Student: The target is a bacterial DUF433 domain-containing protein: MDHSTSKELMRRITHSPGKMAGRPTIRGLRFPVADVLELLASGMSTEHILIQHPLLEREDITAALFYAALVMKGKDY

The starting design is an antibody Fv, numbered sequentially along each chain: VH: EVQLQESGPGLVKPGGSLSLSCAASGFTLSEFLNSWVRQTPERGLEWVAYIKDGEAIEYAPSTVKGRFTVSRDNAKNTLYLQMNSLTSEDTAVYYCAALSLTKPLGFLYWGQGTLVTVSS VL: DIQMTQSPASLSASVGDRVTITCRASENVNYFLAWYQQKPGKSPKLLVYNADDLLEGVPSRFSGSGSGTDFSLTISSLQPEDFATYYCQHLFSSPFTFGSGTKLEIK

A model of the two together, with the target as the first chain:
Amino acid sequence: MDHSTSKELMRRITHSPGKMAGRPTIRGLRFPVADVLELLASGMSTEHILIQHPLLEREDITAALFYAALVMKGKDY
Amino acid sequence: EVQLQESGPGLVKPGGSLSLSCAASGFTLSEFLNSWVRQTPERGLEWVAYIKDGEAIEYAPSTVKGRFTVSRDNAKNTLYLQMNSLTSEDTAVYYCAALSLTKPLGFLYWGQGTLVTVSS
Amino acid sequence: DIQMTQSPASLSASVGDRVTITCRASENVNYFLAWYQQKPGKSPKLLVYNADDLLEGVPSRFSGSGSGTDFSLTISSLQPEDFATYYCQHLFSSPFTFGSGTKLEIK
């Protein structure tokens, strides 16, 4: 993934002190990154997620995945 | 300065068709999720359909699926609802509304509403 | 579809009273809940979003609370202009269903 593209995607991941207990969320919404990942894990396609959750944008789903990958890399190393 | 304005009221016989329009000024429709919401005293507010720029179009309850079509003309900044095979249960006040996908997360802008009457 | 159950359906109260209106979702909607006020002959007006965030310009006597399935709107000291119908709506998933409304009338 292009470095400038990954920077743009990561701007979609927010941390709100107090409200979501600092858990990563999508674009300042109270939509946790973990909930996006659970939608994907339930077997929903990106297209179905976007239809079912109109508040999400396609890039939010990509950002959630990329964020999770970054976190897992840091934890492994 | 921000305004949504629906087309004027309509009277149509059962089985007929009607097209509603909703013109926006003071903001750009394509930056919002746009929706049609209808209201009757018996059923209250009912979300009908939405269109979101770029990807998703959804038609809400099964009672309108296949009969209603939402569309948007970005150059005219205007939302449309094509309604076909109308029945008396479609009689309602129809609102167009715009939802911010950021903050505030709610239907912030509403038109004045237009009455659609389906009657013999 | 997620059903929104509002209660009470109607409520009589006096100016200065504190009132609370409730809204229950049939499934978890997280914090994605809005409250609207509608006066006769007018379109709905957004008051609260994200369950507890007050829209700029809405009087501070209005407050929302709750998460998940149980939500409430409280008006701490009713004013004459607050007599209206109030609706909740979830914004979690399609379709974005509304509650049936609570009509707040002057006693």
């Amino acid at each position: 993934m292009d470095h400038s593209t990954s920077k743009e995607l990561m701007r979609r991941i927010t941390h709100s002190p107090g409200k979501m207990a600092g858990r990563p969320t999508i674009r300042g919404l109270r939509f946790p990154v973990a909930d996006v990942l659970e939608l994907l894990a339930s077997g929903m396609s990106t297209e179905h997620i976007l239809i079912q959750h109109p508040l999400l944008e396609r890039e939010d789903i990509t950002a959630a995945l990329f964020y999770a990958a970054l976190v897992m890399k840091g934890k492994d190393y | 300065e921000v305004q949504l304005q629906e087309s004027g009221p309509g009277l149509v016989k059962p089985g007929g068709s009607l097209s509603l329009s909703c013109a926006a000024s003071g903001f750009t429709l394509s930056e919002f999720l746009n929706s049609w919401v209808r209201q009757t005293p018996e059923r209250g507010l009912e979300w009908v359909a939405y269109i979101k720029d770029g990807e998703a179009i959804e038609y809400a309850p099964s009672t309108v699926k296949g009969r209603f079509t939402v569309s948007r003309d970005n150059a005219k900044n205007t939302l449309y609802l094509q309604m076909n095979s109308l029945t008396s249960e479609d009689t309602a006040v129809y609102y167009c509304a715009a939802l911010s996908l950021t903050k505030p997360l709610g239907f912030l802008y509403w038109g004045q509403g237009t009455l659609v009457t389906v009657s013999s | 579809d997620i059903q929104m159950t509002q209660s009470p359906a109607s409520l009589s109260a006096s100016v200065g009273d504190r009132v609370t209106i409730t809204c229950r979702a049939s499934e978890n909607v997280n914090y994605f809940l809005a409250w609207y006020q509608q006066k006769p002959g007018k379109s709905p007006k957004l008051l609260v979003y994200n369950a507890d965030d007050l829209l700029e310009g809405v009087p501070s006597r209005f407050s929302g609370s709750g998460s998940g399935t149980d939500f409430s709107l409280t008006i701490s000291s009713l004013q004459p202009e607050d007599f209206a119908t109030y609706y909740c709506q979830h914004l979690f998933s399609s379709p974005f269903t509304f509650g049936s409304g609570t009509k707040l009338e002057i006693k």

How does it sit?

Tutor: Heavy L33, heavy Y50 and light F96 gather around target P54, and heavy K52 hydrogen-bonds to the backbone of that loop. The light chain's CDR-L1 and CDR-L2 meet another target loop at R30. Every structure and binding outcome here is computed from a model rather than measured.

Student: Does light F96W make this binder stickier to the target?

Tutor: No, it is predicted to be less sticky. Light F96 in CDR-L3 rests on target P54. The tryptophan candidate has no reliable modelled pose, so contacts cannot explain the drop.

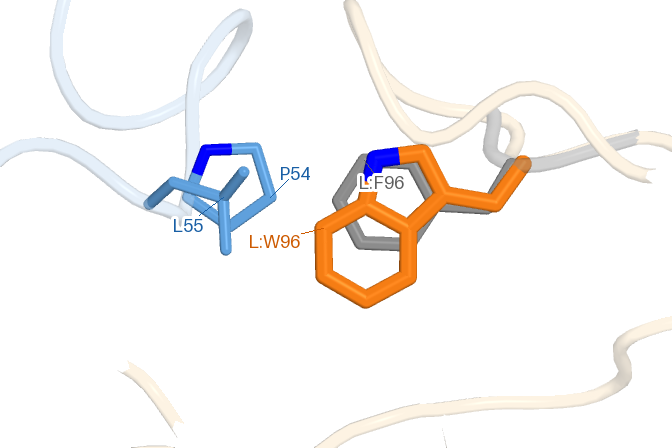
Light F96W beside target P54 and L55, with the old side chain gray, the new one orange and target residues blue. Only one of the repeated predictions is pictured each time, with dashes for its possible hydrogen bonds; the text counts only contacts that most of the models share.

Student: Light N30Y: keep or toss, binding-wise?

Tutor: Toss; predicted binding worsens. Light N30 in CDR-L1 hydrogen-bonds to target D35 and the backbone of target R30. This candidate cannot be placed confidently either, leaving the cause open.

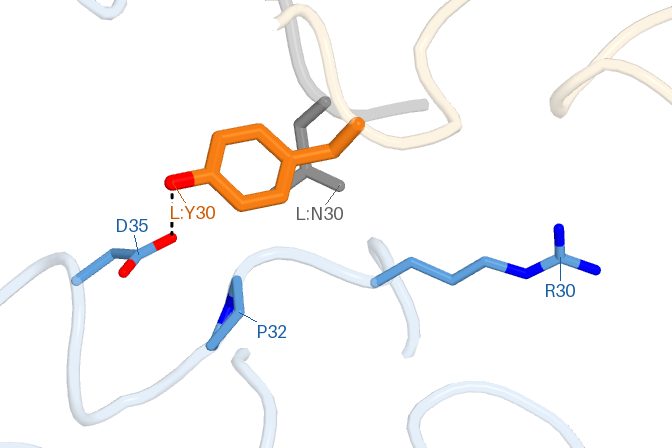
Light N30Y with target R30, P32 and D35.

Student: Can I order light S94V without worrying about losing binding?

Tutor: Yes, predicted binding improves. Valine keeps this CDR-L3 position's backbone hydrogen bond with target Q52 and adds packing against Q52 and P54. Its branched, nonpolar side chain probably covers the proline better than serine does. This becomes the current lead.

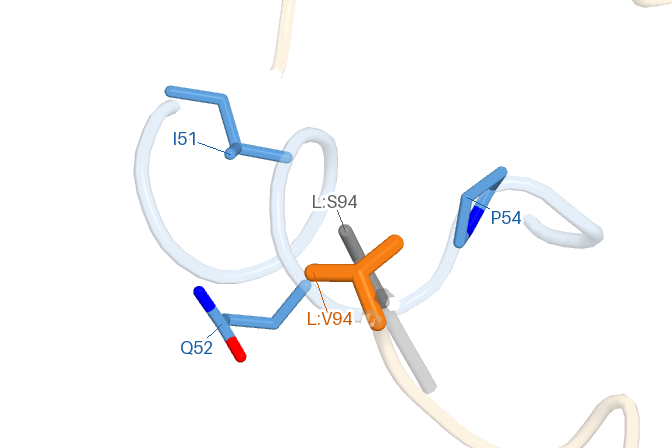
Light S94V with target I51, Q52 and P54.

Student: Do heavy K52Y and heavy L101Y together make it stickier?

Tutor: No, the prediction is far less sticky. In the current lead, heavy K52 bonds to the backbone of target P54 and L56, while heavy L101 leans on target L55. With both tyrosines, no dependable pose emerges, and neither swap can be blamed alone.

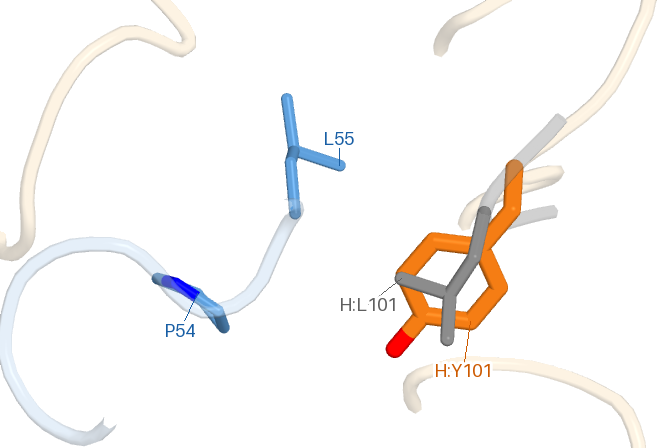
Heavy L101Y with target P54 and L55.

Student: Keep or toss heavy L33H?

Tutor: Either; predicted binding is about unchanged, so the current lead stays. Histidine in CDR-H1 only grazes target P54, where leucine packs, and heavy Y50 and K52 lose their hydrogen bonds to the target backbone. New packing by heavy L101 on target P54 and heavy L105 on target L55 may compensate.

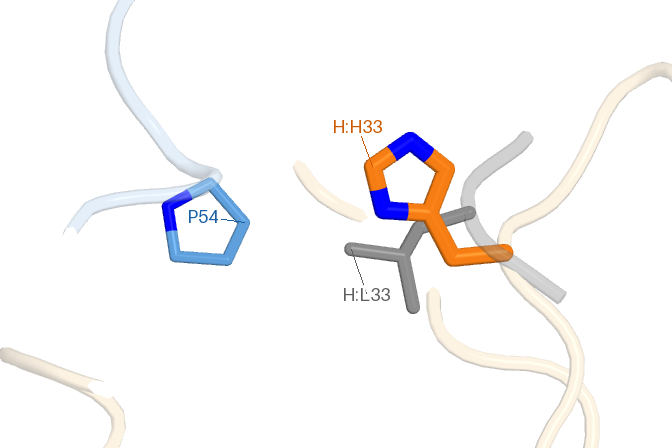
Heavy L33H with target P54.

Student: Can I safely order light F96W on the current lead?

Tutor: Yes, binding is expected to improve, and the swap is carried forward. The larger ring keeps target P54 and reaches L55 too. The only difference from the earlier tryptophan candidate is light V94, which also touches P54 and may help seat the loop.

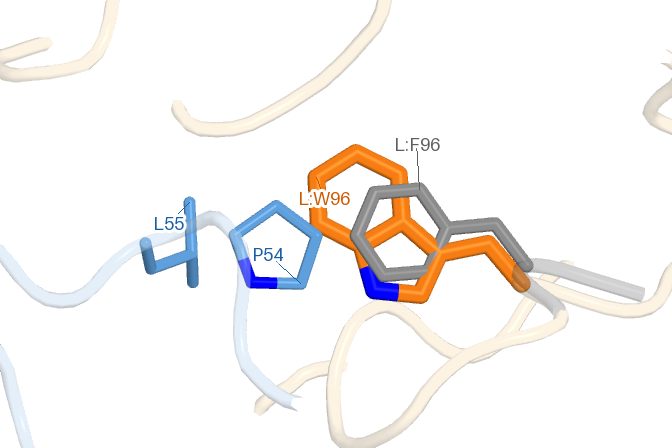
Light F96W with target P54 and L55.

Student: Does heavy L101T make it stickier?

Tutor: No, it is modelled as about equally sticky, so leucine stays. Threonine in CDR-H3 still meets target L55, and heavy K52 gains packing on target P54. A smaller side chain seems sufficient here.

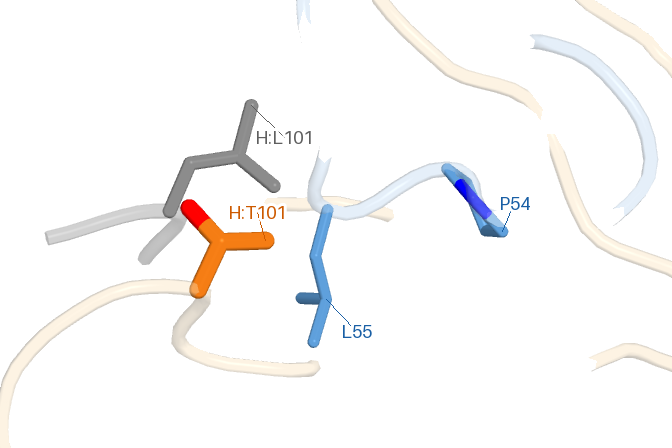
Heavy L101T with target P54 and L55.

Student: What about light Y31E, keep or toss?

Tutor: Toss; computed binding worsens. Tyrosine in CDR-L1 lies against target K19, M20 and R30. Glutamate forms a salt bridge with R30 but gives up K19 and M20. That lost coverage may outweigh the charge pairing, even with light F32 newly touching target L29.

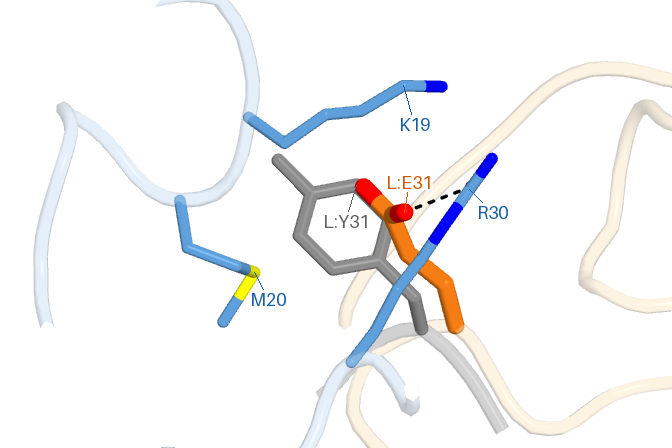
Light Y31E with target K19, M20 and R30.

Student: Can I order light Y31E with light F32N without losing binding?

Tutor: Yes, the pair is predicted to improve binding and becomes the current lead. Light E31 bridges to target R30 and now retains M20. Light N32 trades phenylalanine's packing on target R30, F31 and L55 for a hydrogen bond to the R30 backbone. Some contacts go, including light D52's salt bridge to R30. Perhaps the smaller neighbor lets glutamate settle better; F32N alone is untested.

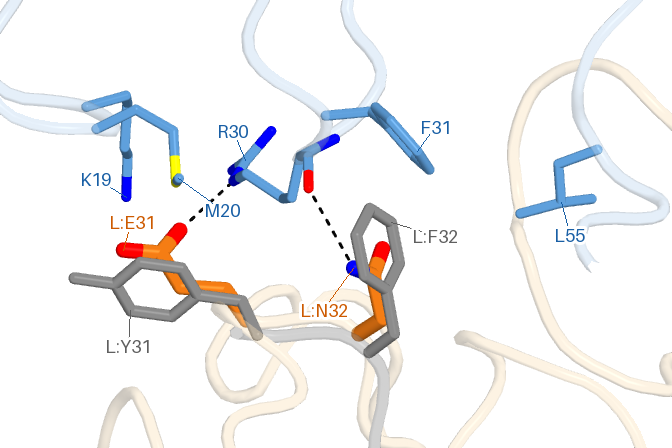
Light Y31E and F32N with target K19, M20, R30, F31 and L55.

Student: Does light N30Y make this version stickier?

Tutor: Yes, it is predicted to be stickier, and it joins the current lead. Tyrosine keeps the contact with target M20 and the hydrogen bond to D35, and adds packing on P32 and D35. That apparently outweighs losing asparagine's bond to the target R30 backbone and light D53's salt bridge to R30. The same swap fares worse on the starting design, so the intervening changes evidently matter.

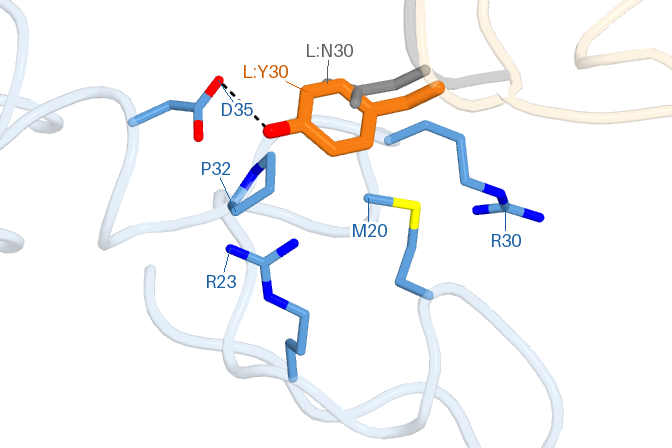
Light N30Y with target M20, R23, R30, P32 and D35.

Student: Light F92E: keep or toss?

Tutor: Toss; predicted binding falls sharply. Phenylalanine in CDR-L3 packs against target F31 and H53. Glutamate makes a backbone hydrogen bond to H53, but loses that packing and sits near the negatively charged target D35. Repulsion and lost aromatic contact probably both hurt.

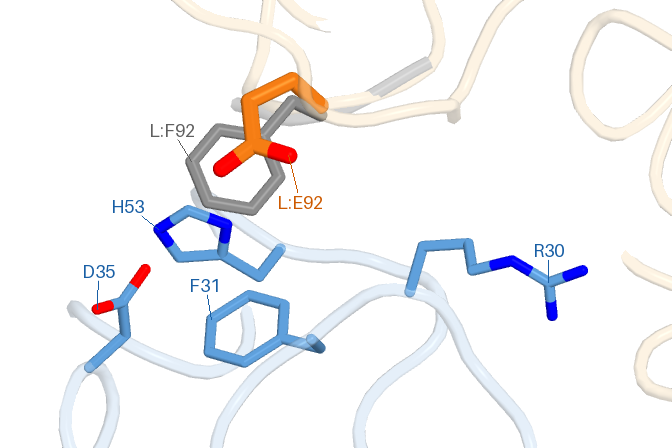
Light F92E with target R30, F31, D35 and H53.

Student: Can I order light E31L without worry?

Tutor: No, a large drop in binding is predicted. Leucine touches target M20 and R30 but cannot form the salt bridge, and light N32 loses its hydrogen bond to the R30 backbone. In this version of the loop, those polar links seem worth more than added nonpolar contact.

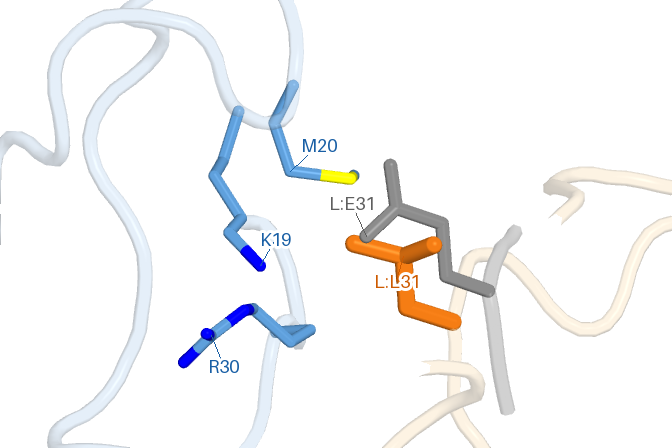
Light E31L with target K19, M20 and R30.

Student: Does light Y30W make it stickier?

Tutor: No, it is about equally sticky in the model, so tyrosine stays. Tryptophan preserves the packing and the hydrogen bond to target D35, and reaches target R23, while light D53 regains its bridge to target R30. The extra contacts bring no clear benefit.

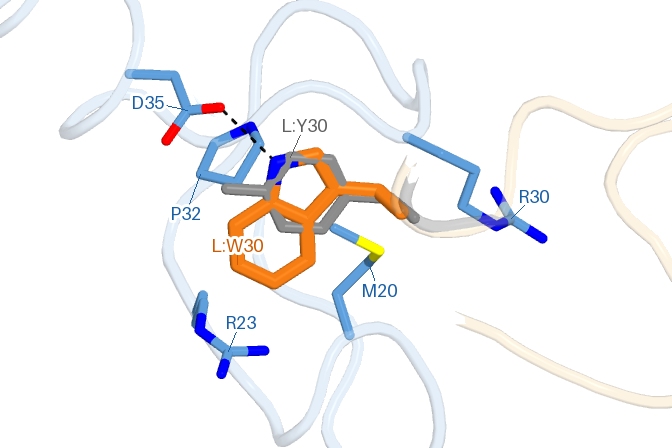
Light Y30W with target M20, R23, R30, P32 and D35.

Student: Keep or toss heavy L99F?

Tutor: Either; expected binding holds level, and the current lead stands. Leucine in CDR-H3 hardly reaches target L55. Phenylalanine packs there, but heavy L105 loses that same contact, which looks like an even trade.

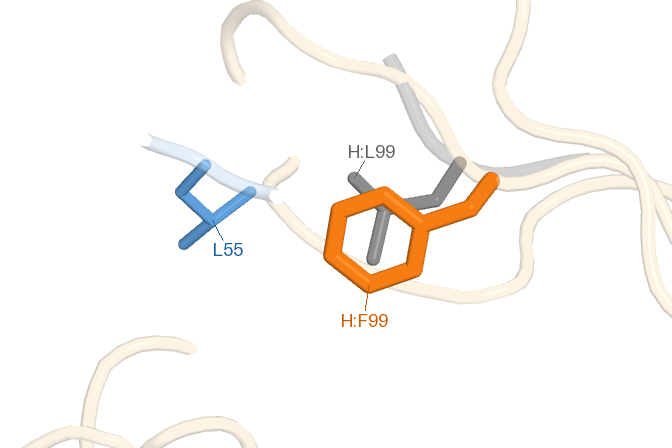
Heavy L99F with target L55.

Student: Can I order heavy L99Y with light N32I and keep my binding?

Tutor: No, binding is predicted to drop, so both are left out. Heavy Y99 takes over target L55 from heavy L105. Light I32 packs on target R30 and F31 but lacks asparagine's bond to the R30 backbone. Light N50 and D52 gain polar contacts, while heavy I57 and Y59 leave target I51. The two swaps' effects cannot be separated.

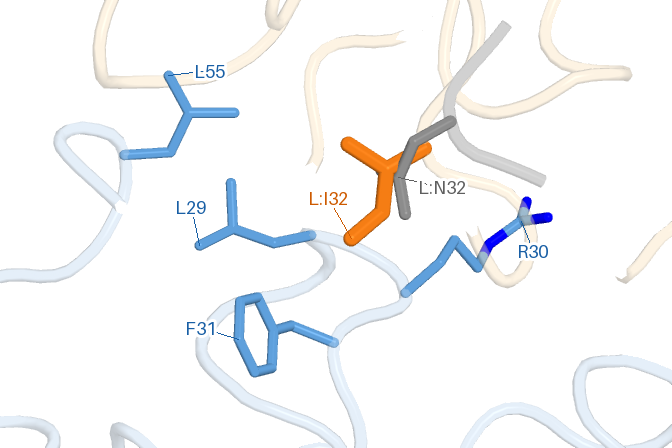
Light N32I with target L29, R30, F31 and L55.

Student: Does heavy L108Q make it stickier?

Tutor: No, predicted stickiness is about the same, and leucine stays. Neither side chain at this CDR-H3 position makes lasting contact with the target.

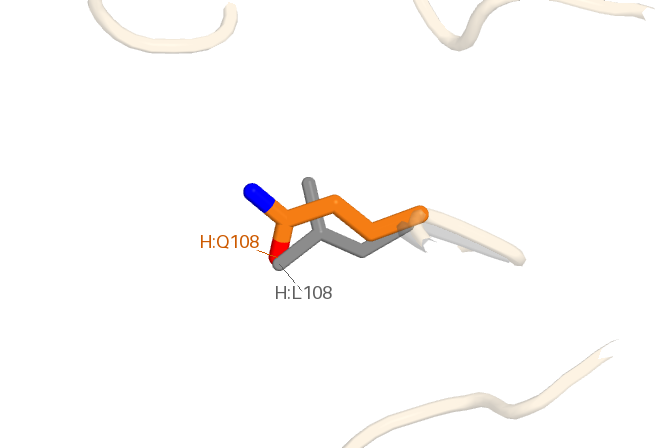
Heavy L108Q, with no target residue close enough to draw.

Student: Which design is best overall?

Tutor: The one with light N30Y, Y31E, F32N, S94V and F96W and the original heavy chain. It is predicted to bind far better than the start, with a confidently modelled interface: VH: EVQLQESGPGLVKPGGSLSLSCAASGFTLSEFLNSWVRQTPERGLEWVAYIKDGEAIEYAPSTVKGRFTVSRDNAKNTLYLQMNSLTSEDTAVYYCAALSLTKPLGFLYWGQGTLVTVSS VL: DIQMTQSPASLSASVGDRVTITCRASENVYENLAWYQQKPGKSPKLLVYNADDLLEGVPSRFSGSGSGTDFSLTISSLQPEDFATYYCQHLFSVPWTFGSGTKLEIK

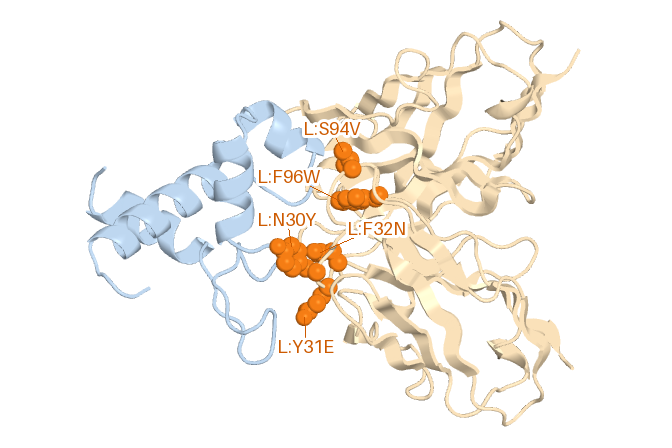
The final complex, with the target pale blue, the binder pale orange and side chains that differ from the start as orange spheres.

Student: So what does this target want from a binder?

Tutor: The predictions favor nonpolar cover on target P54 and L55, from light V94 and W96 together, and an aromatic light F92 against target F31 and H53. At target R30 they favor an acidic light E31 paired with a small, hydrogen-bonding light N32. In that setting, light position 30 suits tyrosine or tryptophan, which can cover target M20 and P32 while bonding to D35. The heavy chain completes the interface, with Y50 and K52 bonding to the target backbone and I57 and Y59 resting on target I51.

The predictions argue against glutamate at light 92 near target D35, leucine in place of light E31, and the paired tyrosines at heavy 52 and 101. Single swaps at heavy 33, 99, 101 and 108 offer little. They also caution against judging a swap apart from its neighbors, since light F96W, N30Y and Y31E each fare differently once other residues change.